Mutational analysis of a nanobody against a GntR protein

The target was a bacterial GntR C-terminal domain-containing protein.

Target sequence: MIGLVEPRQGDGTVVCDLSADSLVNPLATMLLRKRELVGELLDVRKMIEPPLAARAATHAAPEEIAYLEAILRRQREKVRSGELAIEEDSEFHYTIARAAKNSVVLKVLDVLMDLLRESRARSLQVEGRLQRSLAGHQRILNAIKRRDAAGAEAAMYQHVEEIEEIVLKKF

Starting nanobody, numbered sequentially along the chain: QVQLVESGGGLVQAGGSLRLSCAASGFTVGNHYMAWYRQAPGKEREWVAAIFPKTGSTKYADSVKGRFTISRDNAKNTVYLQMNSLKPEDTAVYYCYVMKTPEYWGQGTQVTVSA

Here is the predicted structure of the unmutated complex.
Amino acid sequence: MIGLVEPRQGDGTVVCDLSADSLVNPLATMLLRKRELVGELLDVRKMIEPPLAARAATHAAPEEIAYLEAILRRQREKVRSGELAIEEDSEFHYTIARAAKNSVVLKVLDVLMDLLRESRARSLQVEGRLQRSLAGHQRILNAIKRRDAAGAEAAMYQHVEEIEEIVLKKF
Amino acid sequence: QVQLVESGGGLVQAGGSLRLSCAASGFTVGNHYMAWYRQAPGKEREWVAAIFPKTGSTKYADSVKGRFTISRDNAKNTVYLQMNSLKPEDTAVYYCYVMKTPEYWGQGTQVTVSA
Repeated sequence: MIGLVEPRQGDGTVVCDLSADSLVNPLATMLLRKRELVGELLDVRKMIEPPLAARAATHAAPEEIAYLEAILRRQREKVRSGELAIEEDSEFHYTIARAAKNSVVLKVLDVLMDLLRESRARSLQVEGRLQRSLAGHQRILNAIKRRDAAGAEAAMYQHVEEIEEIVLKKF
Repeated sequence: QVQLVESGGGLVQAGGSLRLSCAASGFTVGNHYMAWYRQAPGKEREWVAAIFPKTGSTKYADSVKGRFTISRDNAKNTVYLQMNSLKPEDTAVYYCYVMKTPEYWGQGTQVTVSA
């Protein structure tokens, strides 16, 4: 009798159904691993994206800065009308990565964002999340416009850290 | 109400030292990215040095590395810029900055370095 019929007494919130006991241990392990994996992917974002923002502050052309401003204006309009602005959020981060002048990093970021797709979608539904994203993007853009590489790094790190708190709190 | 008040500027001979202070109110300096910027006549404002929230890690523009030191005193809610081995090209108005939404700037303090 393997896994499906061996009863295991859990504490508190464990379902009391006998077949649920067989599923709860594997499901709990999978959920803990998923949370750990998402946490590790967000840690990679904190390692990669802040230096990319610093490089963008140094290297972005004036037209790339104007494009970031336009993305943020569209994001504000969508948030005001109740829309999630998922495309604008992604486009903002990709535009910063492109302005860092490293095409390999764009591929790395693309894979990372794909692996985080589900958690990103869930976090955008949290109350106040969209307003915090707007504030975070504005701080990053301000630093990039001033050519403040250290400020752009700090602003991006804070932004990803705020996302991490929201995402992991919802597990 | 957020306020940043710079002090400690003045006239100094090349090779000399000055310490600038930025007294903050309305927020806790240790929780925010804070920086010094400077603007020489006819030039754009440029970033000089920064101190990161929490860790207190510091970063410097290449033109001032090894000569300038940014620090903070959380008990006095004040950020400092120690400027050593001053050169005439360091002559500028120095501004204290805090990264918030909205962002805030001090009114600036003049530093003049004579040859």

All structures and outcomes described here were computed predictions, untested by experiment.

When K59I was introduced, the predicted complex was far weaker. Lys59, in the nanobody's CDR2, had formed a salt bridge with target Glu153, which uncharged isoleucine cannot do. The variant could not be placed reliably on the target, and the starting design remained the incumbent.

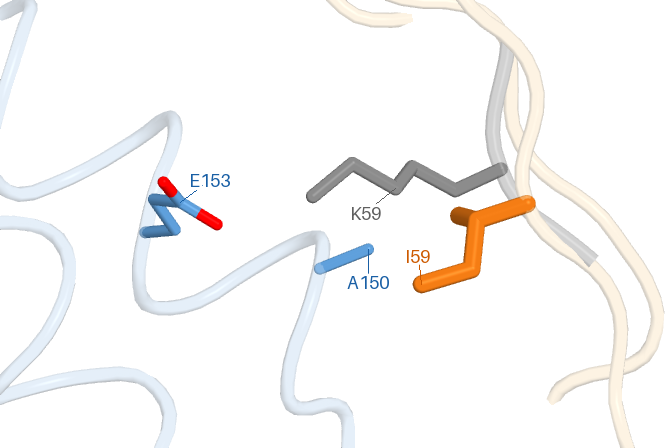
K59I beside target Ala150 and Glu153, with the old side chain gray, the new one orange and target residues blue. These views use one predicted model apiece and draw its polar contacts as dashes; the text counts only contacts that most of the models share.

For Y33F with F52A, the verdict was a severe deterioration in predicted binding. Tyr33 in CDR1 had hydrogen-bonded to target Asp148 and the Gly151 backbone, while Phe52 in CDR2 covered target Ala150 and Ala154. No dependable complex emerged, and the missing hydroxyl and missing ring could not be blamed separately.

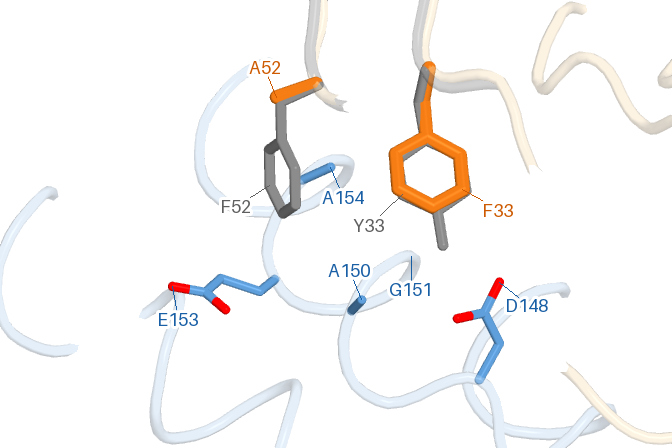
Y33F and F52A superimposed on the earlier pose, near target Asp148, Ala150, Gly151 and Ala154.

Pairing F52I with M99I left the incumbent much the better predicted binder. Met99 in CDR3 had rested against target Arg139, Gly151 and Ala155. Branched isoleucine may have reproduced neither its reach nor the flat face of Phe52, but the variant's placement was too uncertain to tell.

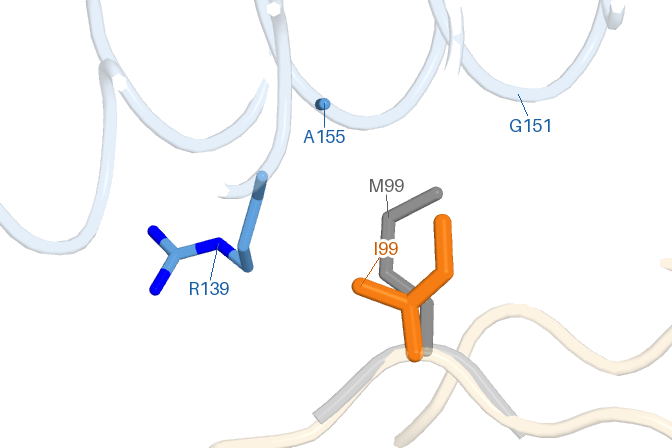
M99I superimposed on the earlier pose, near target Arg139, Gly151 and Ala155.

G30S together with T101L was predicted to improve binding. Position 30 in CDR1 made no persistent target contact before or after. In CDR3, Thr101 had only grazed target Ala135 and Arg139, whereas Leu101 lay against both and against Gln138. Nanobody Met99 also exchanged its contact with target Arg139 for Ala154, and Tyr33 settled against target Asp148. Leucine's larger nonpolar surface was the likelier cause, although it was not tested alone. Both mutations were carried forward.

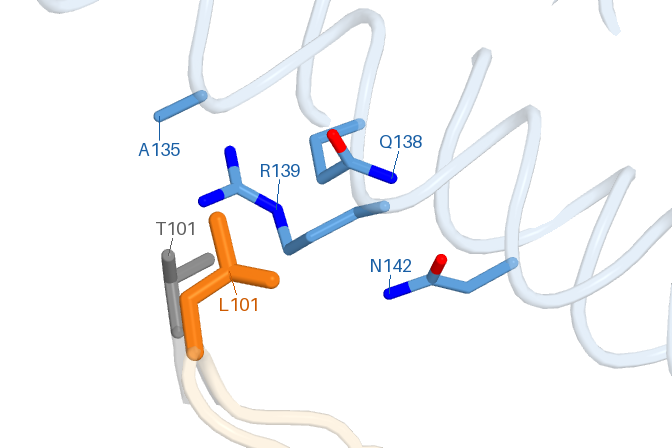
T101L beside target Ala135, Gln138, Arg139 and Asn142.

The computed affinity of the K100L variant came out behind the incumbent's. Neither side chain at this CDR3 position engaged the target consistently. Neighboring Met99 lost contact with target Ala154, but the contacts offered no firm explanation.

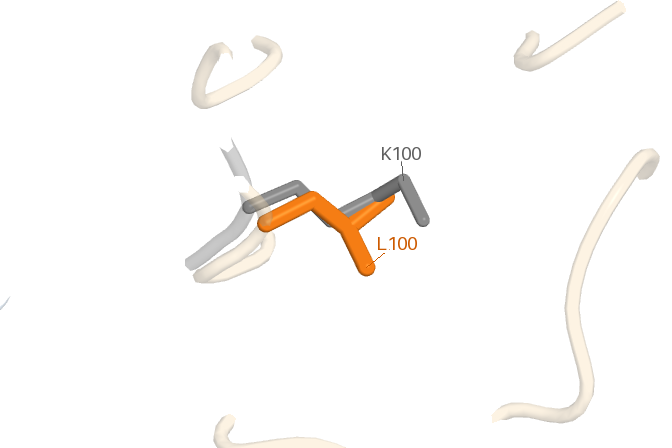
K100L, with no target residue near enough to be drawn.

With M99Q, predicted binding went up sharply. Met99 had leaned on target Ala154 and Ala155; glutamine kept the Ala155 contact and added a hydrogen bond to the target's Gly151 backbone. An amide on a side chain of similar length apparently suited this site, even though framework Tyr37 lost its hydrogen bond to target Arg146. This variant became the incumbent.

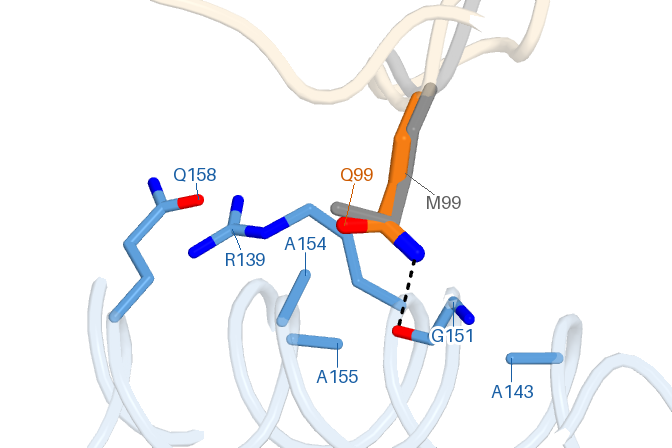
M99Q beside target Gly151, Ala154 and Ala155.

When Y33A was introduced, the modelled complex was much weaker. Besides forming hydrogen bonds, Tyr33 had lain across target Asp148, Ala150, Gly151 and Ala154. A methyl group could fill neither role, which probably explained why no credible binding mode was found.

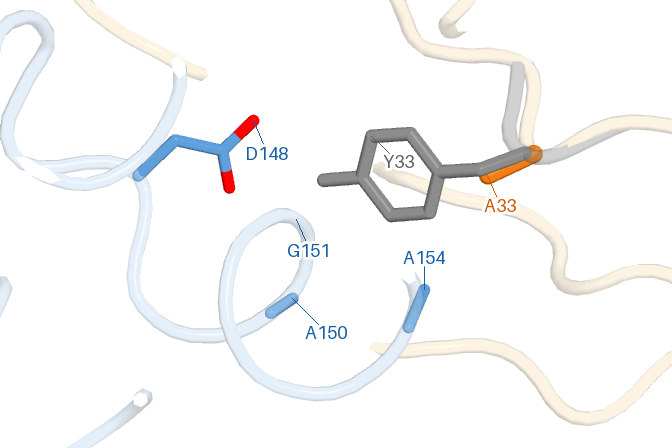
Y33A superimposed on the earlier pose, near target Asp148, Ala150, Gly151 and Ala154.

The result for Y33D was that predicted binding deteriorated greatly. The variant had no well-defined placement. Aspartate removed the ring and would have brought a negative charge near target Asp148, plausibly replacing a hydrogen bond with repulsion.

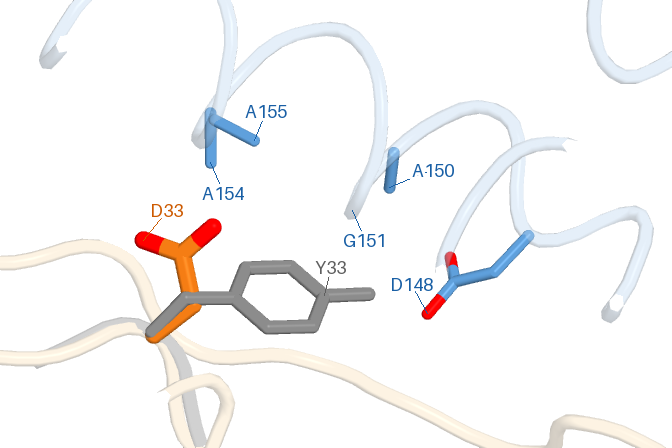
Y33D superimposed on the earlier pose, near target Asp148, Gly151 and Ala154.

After F52R, the incumbent remained the better predicted binder. Phe52 had covered target Ala150, Glu153 and Ala154, whereas arginine merely brushed Ala154 and Tyr157 and formed no salt bridge with Glu153. This alanine-rich patch seemed to prefer a nonpolar ring to a flexible, charged chain.

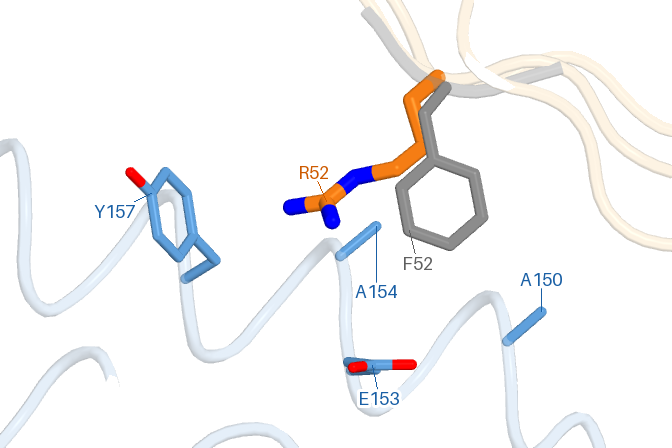
F52R beside target Ala150, Glu153, Ala154 and Tyr157.

Y33F combined with L101Y was expected to impair binding severely. The pair removed the hydroxyl directed at target Asp148 and put a bulky ring where leucine had met target Ala135, Gln138 and Arg139. No reliable complex resulted, and either mutation could have been responsible.

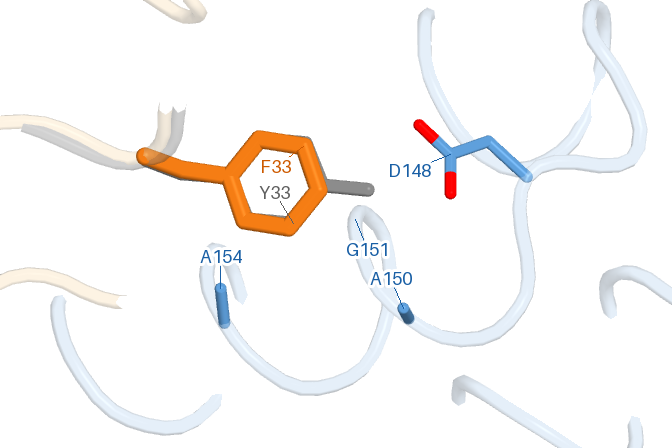
Y33F superimposed on the earlier pose, near target Asp148 and Gly151.

In predicted affinity, the Y33T variant fell far behind the incumbent. Its position on the target was unresolved. Threonine retained a hydroxyl, but was presumably too short to deliver it to target Asp148 and Gly151 or to cover the adjacent alanines.

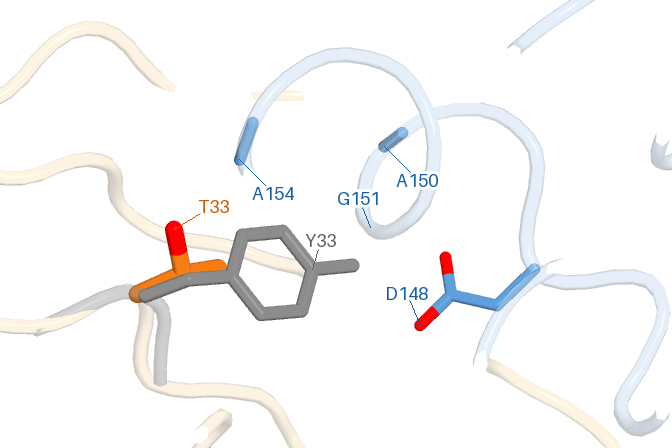
Y33T superimposed on the earlier pose, near target Asp148, Ala150, Gly151 and Ala154.

With Y97N, computed binding went down steeply. Tyr97 in CDR3 had lain against target Arg146, which the smaller asparagine scarcely reached. Aromatic rings offer arginine a broad surface, and losing that surface was the probable cost.

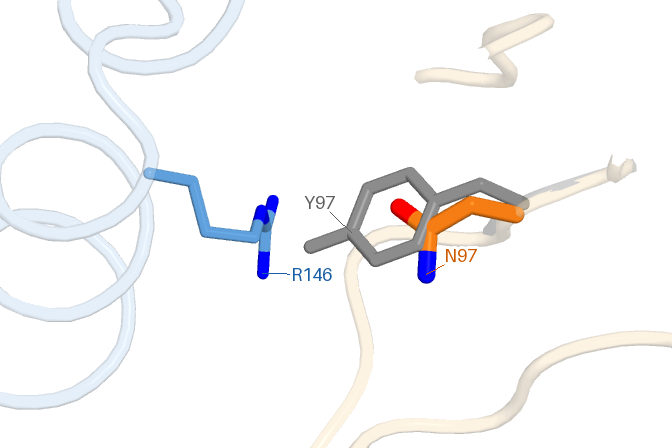
Y97N beside target Arg146.

When Y33W and Q99I were introduced together, the predicted complex was far weaker. Both original residues had hydrogen-bonded to the target's Gly151 backbone. Tryptophan is bulkier than tyrosine and lacks its hydroxyl, while isoleucine has no polar group, but without a trustworthy structure or single mutants their effects could not be separated.

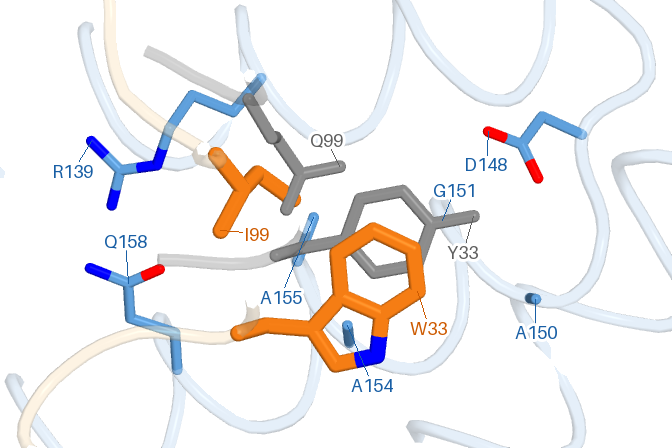
Y33W and Q99I beside target Asp148, Gly151, Ala154 and Ala155.

For E103Y, the finding was a large deterioration in modelled binding. Glu103 in CDR3 had touched target Asn142 and formed a salt bridge with Arg146. The variant found no secure placement, consistent with a need for the negative charge.

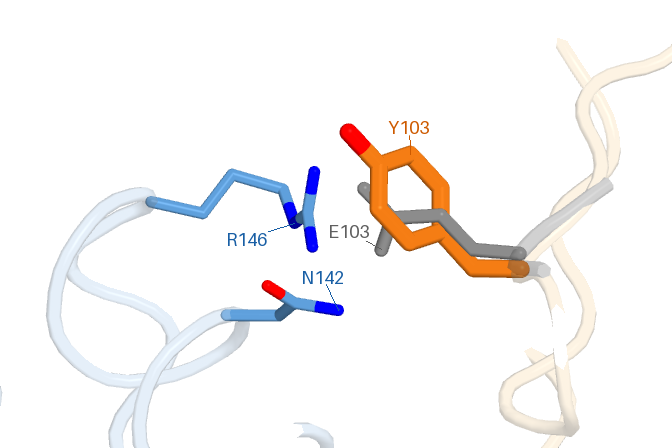
E103Y superimposed on the earlier pose, near target Asn142 and Arg146.

Q99N left the incumbent the better predicted binder by a wide margin. Asparagine contacted target Arg139 in place of Ala155 and lost the Gly151 hydrogen bond, while nanobody Phe52 parted from target Glu153. Shorter by one methylene, the side chain apparently could not carry its amide to the target's backbone.

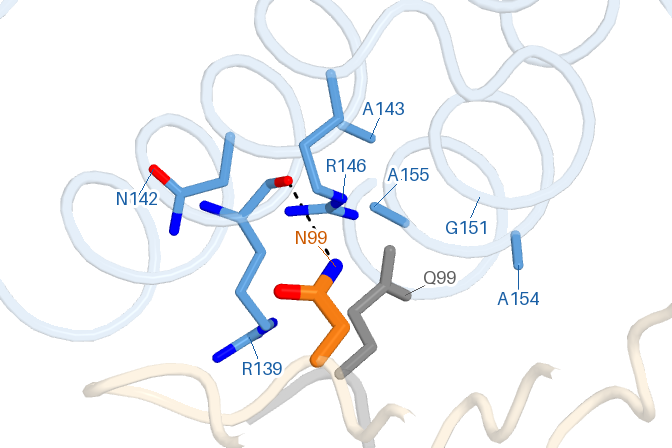
Q99N beside target Arg139, Gly151 and Ala155.

Y33R was predicted to impair binding heavily. Arginine could in principle have paired with target Asp148, yet no convincing complex was obtained. Complementary charge seemed no substitute for tyrosine's fit over target Ala150, Gly151 and Ala154.

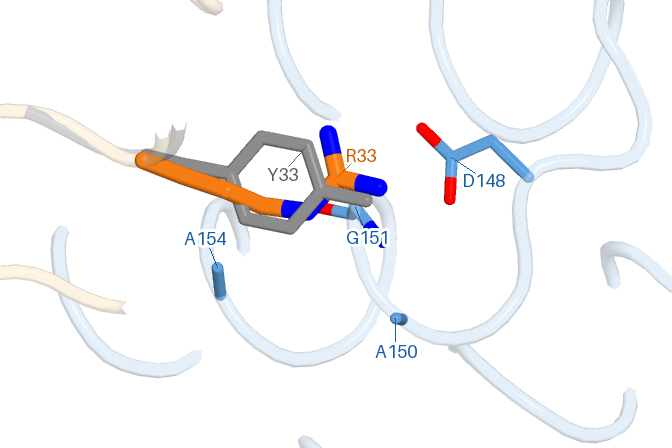
Y33R superimposed on the earlier pose, near target Asp148, Ala150, Gly151 and Ala154.

The predicted affinity of the Y97F variant came out ahead of the incumbent's. The ring stayed against target Arg146, to which nanobody Tyr37 regained its hydrogen bond and Gln99 formed a new one. Gln99 also shifted its packing from target Ala155 to Gly151. Removing the hydroxyl may have given these polar neighbors better access to the arginine. The mutation was retained.

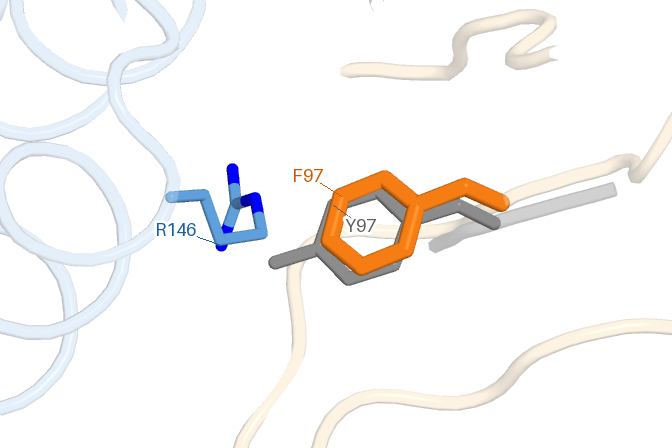
Y97F beside target Arg146.

With K59N and E103W together, expected binding dropped sharply. Lys59 had touched target Ala150 and paired with Glu153, and Glu103 had touched target Asn142 and paired with Arg146. Neutral replacements could sustain neither salt bridge, a likely reason why the variant could not be positioned with confidence.

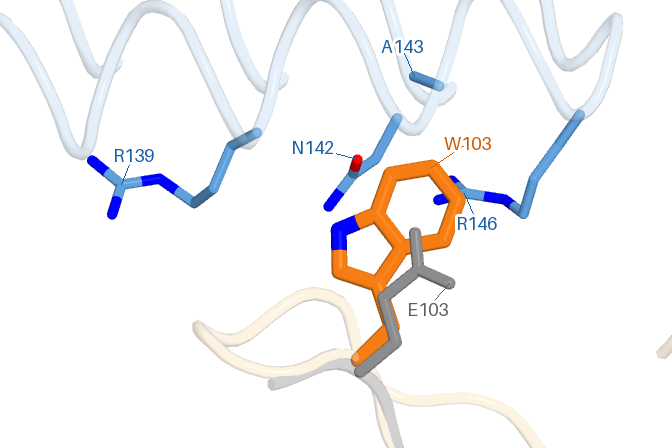
E103W superimposed on the earlier pose, near target Asn142 and Arg146.

The best design carried G30S, Y97F, M99Q and T101L. It had a confidently modelled interface and was predicted to bind far better than the starting nanobody.

Final sequence: QVQLVESGGGLVQAGGSLRLSCAASGFTVSNHYMAWYRQAPGKEREWVAAIFPKTGSTKYADSVKGRFTISRDNAKNTVYLQMNSLKPEDTAVYYCFVQKLPEYWGQGTQVTVSA

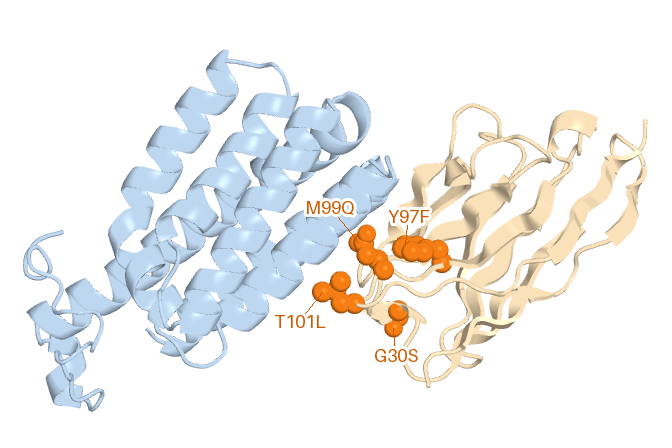
The final complex, with the target pale blue, the nanobody pale orange and side chains differing from the start as orange spheres.

The predictions favored a binder that surrounded target Arg146 and Asp148 and covered the small helical residues Ala150, Gly151 and Ala154. This called for tyrosine at binder position 33, a nonpolar ring at 52, an aromatic ring at 97, preferably without a hydroxyl, and glutamine at 99, long enough to reach the target's backbone. Lys59 and Glu103 supplied charges opposite to target Glu153 and Arg146, and Leu101 probably added useful nonpolar contact. Framework Tyr37, Trp47 and Trp105 also lined the interface but were never varied. The predictions argued against replacing Tyr33, neutralizing either salt bridge, shortening residue 97 or 99 to asparagine, and placing arginine at 52 or leucine at 100.